Editing a minibinder against a transcriptional regulator

The target is a transcriptional regulator, possibly a single domain of it.

Target sequence: MKLIVSIVNGDDAHDLTEALKQEGFQSTTISTTGGFLREGNATILIGIADDKVGAVMNVIRENCHRRTQYVNPLPPVMEPGELYMPNPVEVEVGGATIFVLNVERAERV

Starting binder: SRERLLERLRALAAEVVAHPEKADELIERALKIAESDDKEDFVYAVAALIVITDIKLAGGRDLPEKDLEKILDEARKFIDRIQ

Structure prediction before any mutation:
């Protein structure tokens, strides 16, 4: 049996938790910098059988992978007749730190 | 004991803040402790991985004291939840 400890961007925590639930995996979320309603980090714990570790890792990778997105800056106050020309900024979002630990013995109530 | 675990985590957190370049080494030590058959060692190891990683991601040396206390409080909640 394995314990997966994933520390993810807080923005990804909800989608990750929902994706894990959709695949039939239970998880426990621990917030570390102001609750998972904030943009800080979230810690998500997943207890899983050894043969399911690969499936869980794929779910995490798909929902928390480091990726580039184009975002439009907030438009300035526009003058009448002025055309707003978005200049998207490329940003890196997501990412996860994942530890896979052996669980010799676990009890659940 | 819970109090002993929290004292160890506070000392570890102080070490990571003072020496952020050691974070990877300290993670490796925690991973070795996680191989223990002892439940208290395992609980400590998981809490340590969380604390070290959160401090590392938050910028280490520049971490405000209130944010460090939040990290330690969340580690306390983790310990309470699985014991």
């Amino acid at each position: 049996m394995k314990l997966i400890v994933s520390i993810v961007n807080g923005d990804d925590a909800h989608d990750l938790t929902e994706a894990l639930k959709q695949e039939g995996f239970q998880s426990t979320t621990i917030s570390t910098t102001g609750g998972f309603l904030r943009e800080g980090n979230a810690t998500i714990l997943i207890g899983i059988a050894d043969d399911k570790v690969g499936a869980v890792m794929n779910v995490i990778r798909e929902n928390c992978h480091r990726r580039t997105q184009y975002v439009n800056p907030l438009p300035p106050v526009m003058e009448p007749g002025e055309l707003y020309m978005p200049n998207p900024v490329e940003v890196e979002v997501g990412g996860a730190t994942i530890f896979v630990l052996n669980v010799e013995r676990a009890e659940r109530v | 004991s819970r109090e002993r675990l929290l004292e160890r985590l506070r000392a570890l957190a102080a070490e990571v803040v003072a020496h952020p370049e050691k974070a990877d080494e300290l993670i490796e030590r925690a991973l070795k402790i996680a191989e223990s058959d002892d439940k208290e060692d395992f609980v400590y190891a998981v809490a340590a991985l969380i604390v070290i990683t959160d401090i590392k991601l938050a910028g280490g040396r520049d971490l405000p004291e209130k944010d460090l206390e939040k990290i330690l409080d969340e580690a306390r909640k983790f310990i309470d939840r699985i014991q």

None of these binders has been made or tested, and all structures and binding effects are predictions.

1. Asp80Asn removes a negative charge from binder helix 4, where the aspartate has no lasting contact with the target. Computed binding is essentially unchanged, so the starting design remains the reference, the best design so far. The asparagine makes no steady contact either.

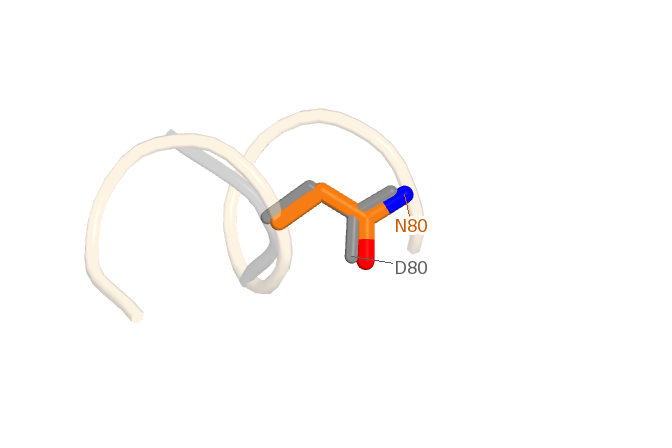
Asp80Asn, with no target residue near enough to draw; close-ups show the old side chain in gray, the new one in orange and target residues in blue. Here and below, any dashes link polar atoms that lie close in one sampled model; only those that persist from model to model count as bonds in the text.

2. Glu74Arg reverses a charge on helix 4, where the glutamate rests against the target's Ser31 and Thr32. The variant is predicted to bind more tightly and becomes the reference. Arginine lies along target Ile30, Ser31 and Asn41 and hydrogen-bonds to the Asn41 backbone. A long side chain with a donor at its tip probably suits these strands, since it can reach a backbone oxygen that glutamate cannot bond to.

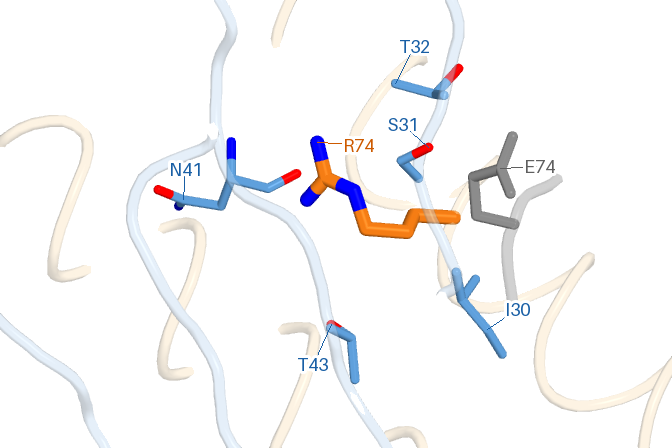
Glu74Arg beside target Ile30, Ser31, Thr32, Asn41 and Thr43.

3. Ala14Glu/Arg74Lys/Asp80Asn changes that arginine, with its bond to the target's Asn41, and two residues away from the interface on helices 1 and 4. Computed binding goes up, and all three edits carry forward. Lys74 keeps the backbone bond, adds one to target Thr43 and lies against Ile30, Ser31 and Thr32, while binder Asp54 loses a bond to target Asn41. Lysine is the likeliest contributor because the other new residues make no steady contact, but it is not tested alone.

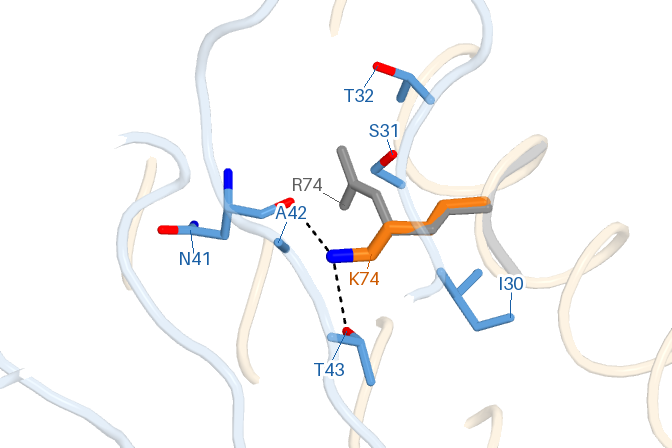
Arg74Lys among target Ile30, Ser31, Thr32, Asn41 and Thr43.

4. Phe42Tyr/Asp54Arg/Arg81Ser alters two residues on helix 3 and one on helix 4. Phe42 sits on the target's Leu3 and Leu101, Asp54 grazes its Ile7 and Asn41, and Arg81 leans on its Thr28. By the model, this variant is far less likely to bind. It has no reliable placement on the target, so new contacts cannot be read. A hydroxyl among leucines or a bulky arginine at 54 could each be costly.

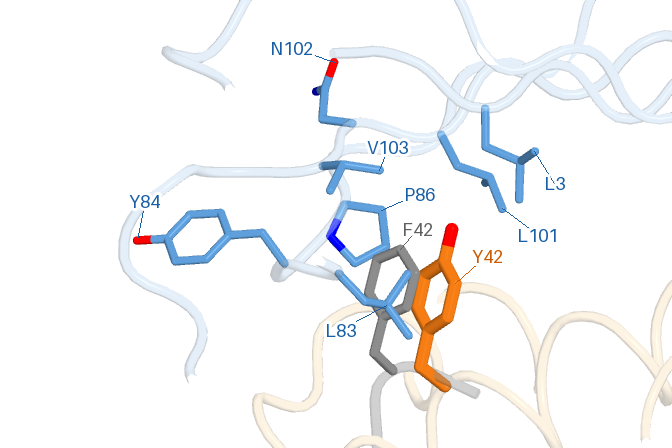
Phe42Tyr with target residues including Leu3, Leu101, Asn102 and Val103.

5. Ala75Thr enlarges a helix 4 residue that has no steady partner on the target. The variant performs about like the reference in silico and is not kept. Threonine also stays clear of the target, which probably explains the indifference.

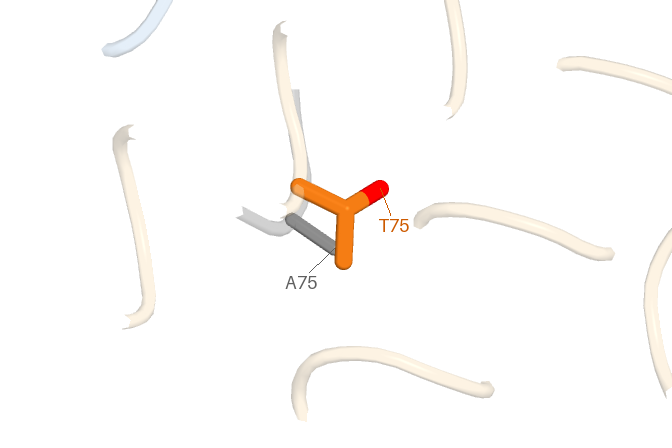
Ala75Thr, with no target residue within drawing range.

6. Lys39Glu reverses the charge of a helix 3 residue that does not engage the target. Predicted binding holds level, and the reference stands. Glutamate finds no partner. Binder Asp37 is no longer close to the like-charged target Glu104, but removing this possible repulsion brings no evident benefit.

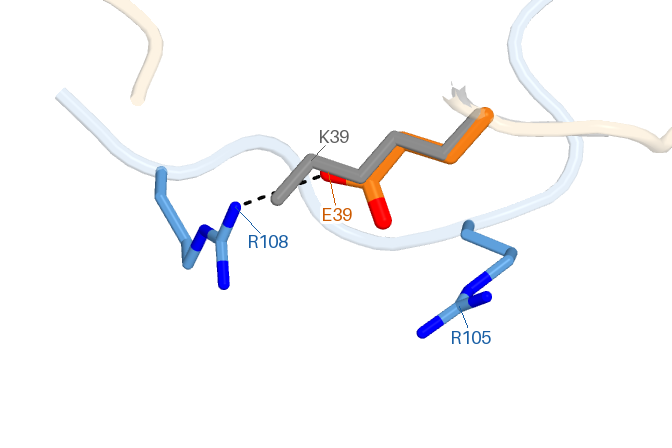
Lys39Glu and target Arg105 and Arg108, with the old binder overlaid on the new pose.

7. Ile27Val/Lys39Met/Lys74Arg shortens a helix 2 residue resting on the target's Phe99, replaces the unengaged Lys39, and swaps out the lysine bonded to target Asn41 and Thr43. This variant underperforms in silico. Val27 still meets Phe99, Met39 reaches target Arg105, and binder Asp54 regains its bond to Asn41. Arg74 keeps the Asn41 backbone bond but loses Thr43 and Ile30. That fits a preference for lysine, as in variant 3, though the smaller valine may also matter.

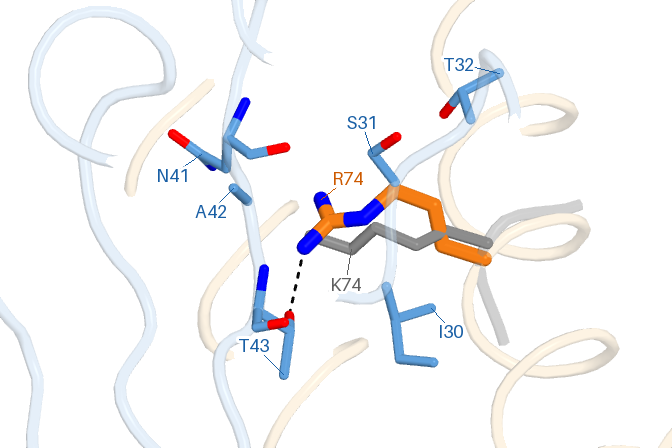
Lys74Arg near target Ile30, Ser31, Thr32, Asn41 and Thr43.

8. Ile50Val/Lys74Gln/Arg81Glu changes the helix 3 residue covering the target's Thr43, the same lysine, and the arginine against target Thr28. Computed binding goes down sharply. Val50 retains its contact, but Glu81 only brushes target Thr28 and Ile30. Gln74 touches target Thr32 and bonds to the Ser31 backbone instead of Asn41 and Thr43. Shortening three side chains probably loosens the hold on these strands, with no single edit identifiable as the cause.

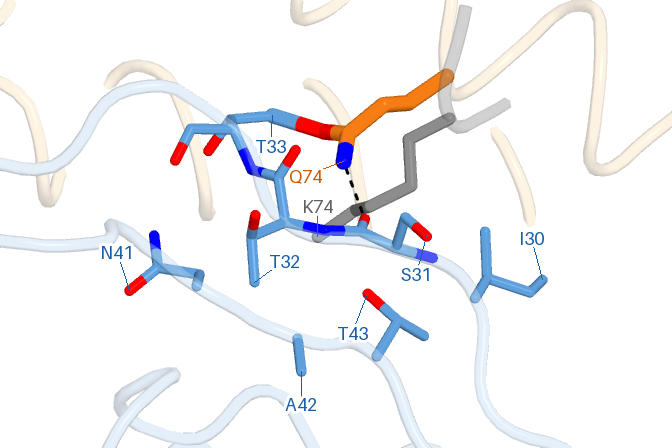
Lys74Gln with target Ile30 to Thr33 and Asn41 to Thr43.

9. Leu31Met replaces a helix 2 residue that just reaches the target's Phe99 and Leu101. The model finds the variant about as likely to bind as the reference, which stays. Flexible methionine settles more fully against both residues, so closer packing here does not by itself improve the prediction.

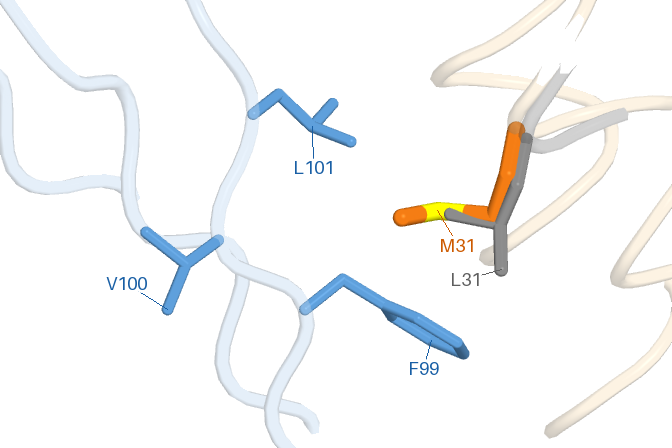
Leu31Met next to target Phe99, Val100 and Leu101.

10. Lys39Asp puts a short acid in place of the helix 3 lysine that has no target partner. Computed binding hardly moves, and the edit is left behind. The binder shifts, and Asp39 forms a salt bridge with Arg105 in a target loop. Such a pair may gain little if water already satisfies both charges.

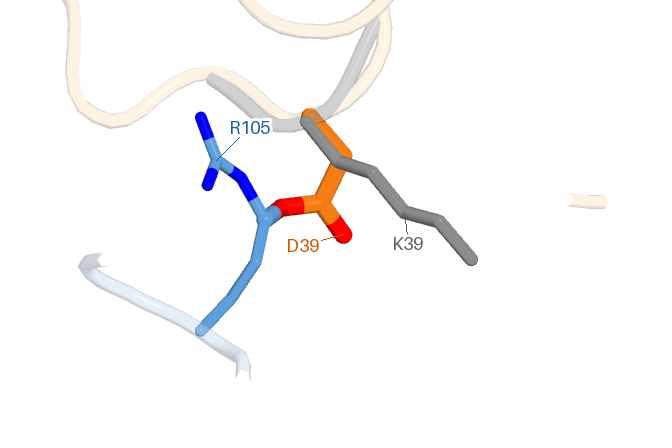
Lys39Asp and target Arg105, with the old binder overlaid on the new pose.

11. Asp54Asn/Ala75Thr neutralizes the helix 3 aspartate that skims the target's Ile7 and Asn41, and changes the contact-free Ala75. The pair outperforms the reference in silico, and both edits are kept. The binder repositions, with Asn54 hydrogen-bonding to target Thr32 and Thr75 lightly touching Ile30 and Leu45. Binder Ala34, Phe42 and Val46 gain contacts with target Leu101, Val103 and Leu3, respectively. Lys74 gives up its bonds to target Asn41 and Thr43 and now bonds to the Thr29 backbone. Since Ala75Thr alone was neutral, Asn54 or the combination probably matters, perhaps because an amide is easier to bury than a charge.

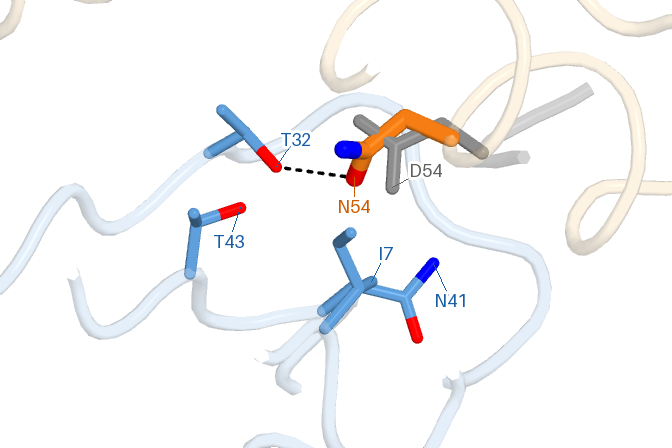
Asp54Asn among target Ile7, Thr32, Asn41 and Thr43.

12. Thr53Ser/Lys70Ala/Gln83Ile edits three contacting residues. Thr53 on helix 3 touches the target's Ile7 and Thr97, Lys70 on helix 4 lies on its Ile30 and bonds to its Ser31 backbone, and the terminal Gln83 meets its Val103 and bonds to its Glu104 backbone. The variant is predicted to bind more weakly. Ser53 loses Thr97, Ala70 scarcely reaches Ile30, and Ile83 keeps only Val103. Binder Leu57 gains target Ile7, but this apparently cannot offset the lost packing and backbone bonds.

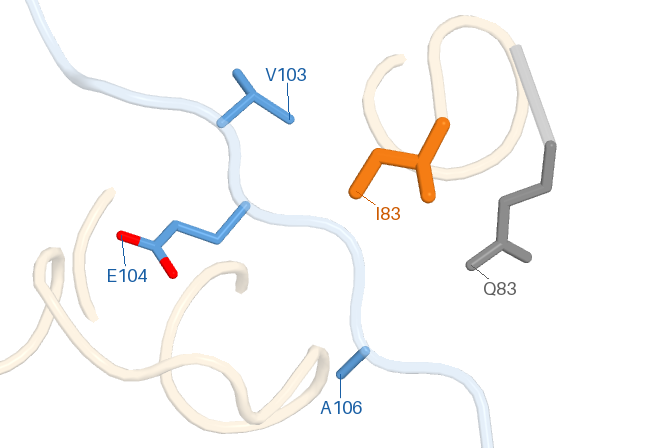
Gln83Ile beside target Val103, Glu104 and Ala106.

13. Lys70Leu/Ile79Ser replaces the lysine on target Ile30 and Ser31, and a helix 4 isoleucine that touches target Leu3. Computed binding goes down. Leu70 still covers Ile30 but has no side-chain donor for Ser31, and Ser79 leaves the interface. Binder Ile82 picks up Leu3 while losing target Gly47, and binder Phe78 loses target Gln26. Either the missing bond or the thinner hydrophobic cover could be responsible.

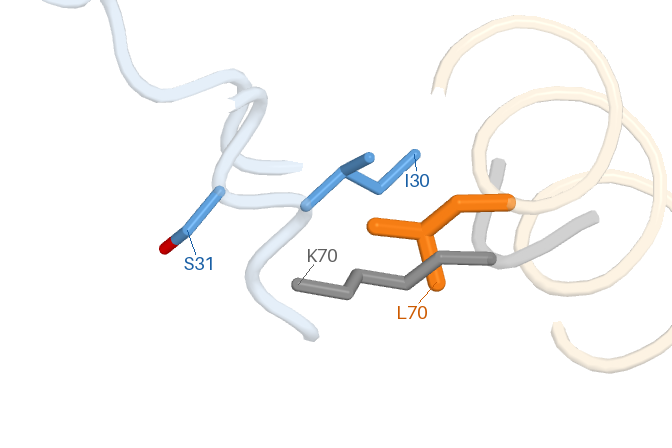
Lys70Leu against target Ile30 and Ser31.

14. Thr75Met/Gln83Tyr enlarges the threonine that brushes the target's Ile30 and Leu45, and the glutamine at its Val103 and Glu104. According to the model, the variant is less likely to bind. Met75 and binder Phe78 now rest on Ile30, but Tyr83 has no steady contact. The binder shifts, and its Asp67 loses contact with target Thr32 and hydrogen bonds to Thr33. The added packing seems a poor trade for polar anchors at both ends of helix 4.

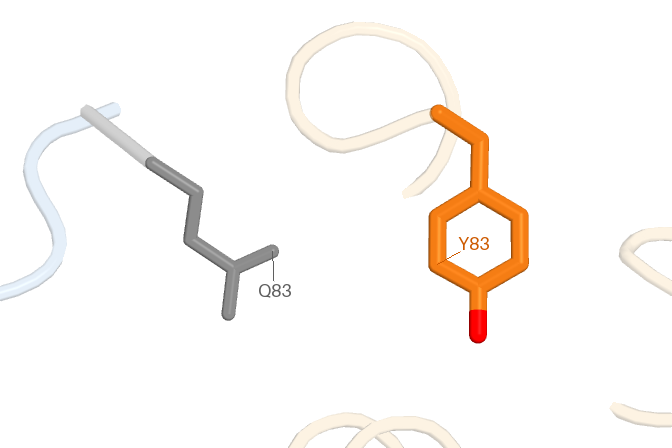
Gln83Tyr, with the old binder overlaid on the new pose and no target residue near enough to draw.

15. Ile27Tyr/Ala58Trp/Ile82Arg changes the isoleucine on target Phe99, an unengaged helix 3 alanine, and the helix 4 isoleucine set against target Met1, Gly47 and Val103. In silico, it underperforms the reference. Tyr27 keeps Phe99, and Trp58 spreads over target Thr33, Gly34 and Asn41. Arg82, however, only grazes Met1, while binder Phe78 loses target Gln26 and Ser27 and binder Ile79 loses Leu3. A charge in this largely nonpolar patch may unseat the end of helix 4.

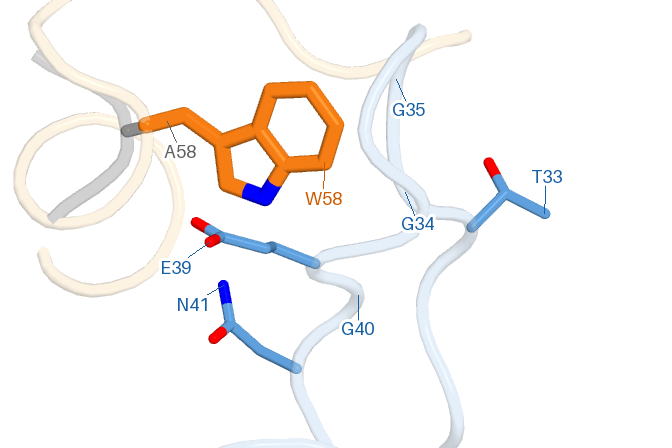
Ala58Trp near target Thr33, Gly34 and Asn41, with the old binder overlaid on the new pose.

16. Val46Met/Lys70Thr/Ile82Gln replaces the helix 3 valine on the target's Leu3, the lysine bonded to its Ser31, and the isoleucine among its Met1, Gly47 and Val103. Weaker binding is predicted. Met46 reaches target Leu3, Val5, Leu45 and Leu101, but Thr70 loses the backbone bond and Gln82 trades its partners for Leu3. Binder Phe78 again loses Gln26 and Ser27, and binder Ala34 loses Leu101. The losses echo earlier edits at 70 and 82 and may mask any benefit from methionine.

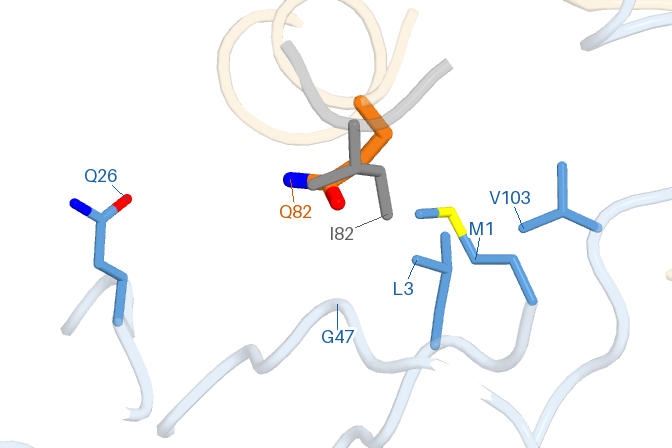
Ile82Gln with target Met1, Leu3, Gln26, Gly47 and Val103.

17. Leu31Gln/Ala58Ser/Lys74Gly edits the leucine at the edge of target Phe99 and Leu101, the free Ala58, and the lysine that lies on target Ile30 and bonds to the Thr29 backbone. Computed binding goes down. In a shifted pose, Gln31 touches Phe99, and Ser58 and binder Asn54 bond to target Asn41 and Thr43, respectively. Gly74 loses the Thr29 bond, binder Ile50 leaves target Val5, and binder Asp67 loses Thr32 and the Thr33 backbone. Glycine may both remove an anchor and destabilize helix 4, though its effect is not isolated.

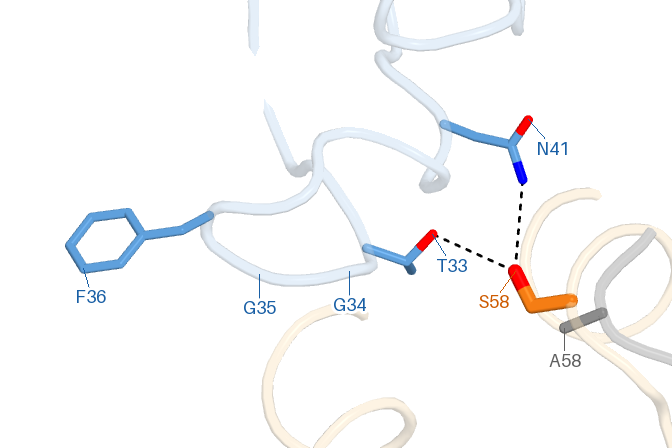
Ala58Ser near target Thr33 to Phe36 and Asn41.

18. Phe42Pro/Leu49Phe/Ile79Gln changes three hydrophobic contacts. Phe42 covers the target's Leu3 and Leu101 to Val103, Leu49 on helix 3 meets its Phe99 and Leu101, and Ile79 touches its Leu3. The variant is predicted to bind far more weakly. The model cannot place it with confidence, so explanations are tentative. Proline could distort helix 3, phenylalanine could crowd the interface, and glutamine is a poor partner for leucine.

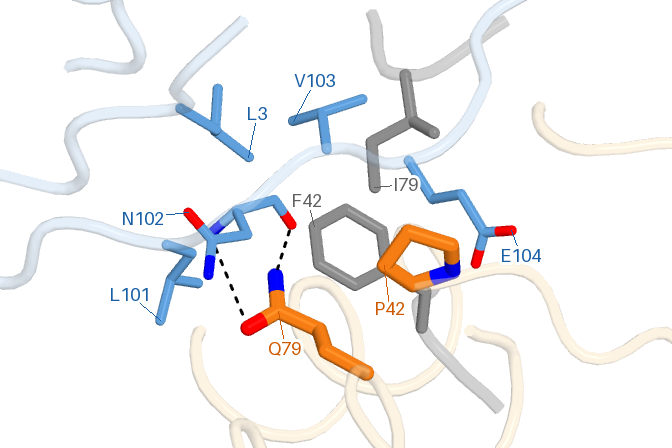
Phe42Pro/Ile79Gln with target Leu3 and Leu101 to Glu104.

19. Asp62Pro alters a binder loop residue with no lasting target contact. Computed binding stays about the same, and the reference is retained. Proline likewise makes no steady contact, and a loop probably accommodates its rigid backbone more easily than a helix would.

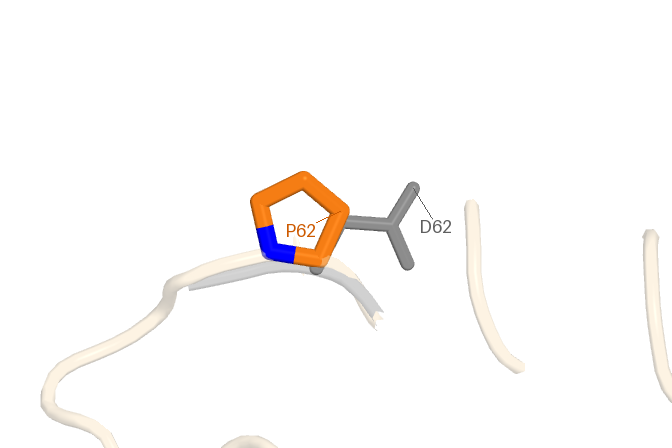
Asp62Pro, with no target residue close enough to show.

The best design is variant 11, which differs from the start by Ala14Glu/Asp54Asn/Glu74Lys/Ala75Thr/Asp80Asn. It is predicted to bind far more tightly than the starting binder, with a confidently modelled interface.

Final binder: SRERLLERLRALAEEVVAHPEKADELIERALKIAESDDKEDFVYAVAALIVITNIKLAGGRDLPEKDLEKILDKTRKFINRIQ

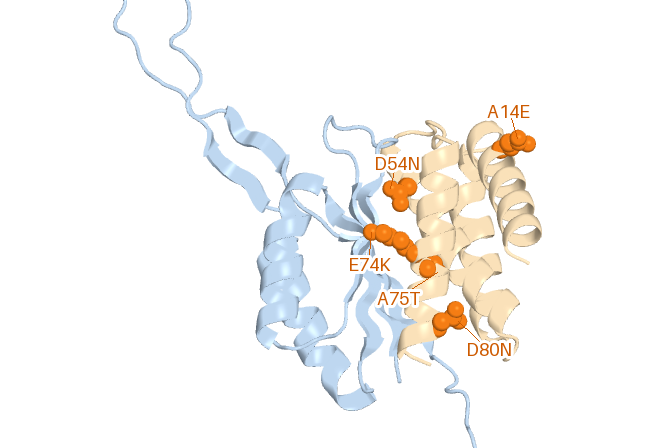
The final complex, with the target pale blue, the binder pale orange and side chains that differ from the start as orange spheres.

The predictions favor hydrophobic cover over the target's strands. Binder Phe42, Val46, Leu49 and Ile50 span target Leu3, Val5, Thr43, Phe99 and Leu101, supported by Ile27, Ala34 and Thr53. On helix 4, the Phe78 ring meets target Leu3, Gln26 to Thr28 and Leu45 to Gly47, while Ile79 and Ile82 cover Leu3, Met1 and Val103.

Around this core, they favor polar side chains that reach the target's backbone: Asp67 at Thr33 and Gly34, Lys70 at Ser31, Lys74 at Thr29 and Gln83 at Glu104. A neutral amide at binder position 54, bonded to target Thr32, is also favored, at least alongside Thr75.

They disfavor shortening the lysines at 70 and 74, replacing Phe42 or Gln83, and putting polar residues at 79 or 82, although all these warnings come from combined edits. Acids at binder position 39 and methionine at 31 bring no predicted gain, so an added contact appears less valuable than keeping the core and its backbone anchors seated together.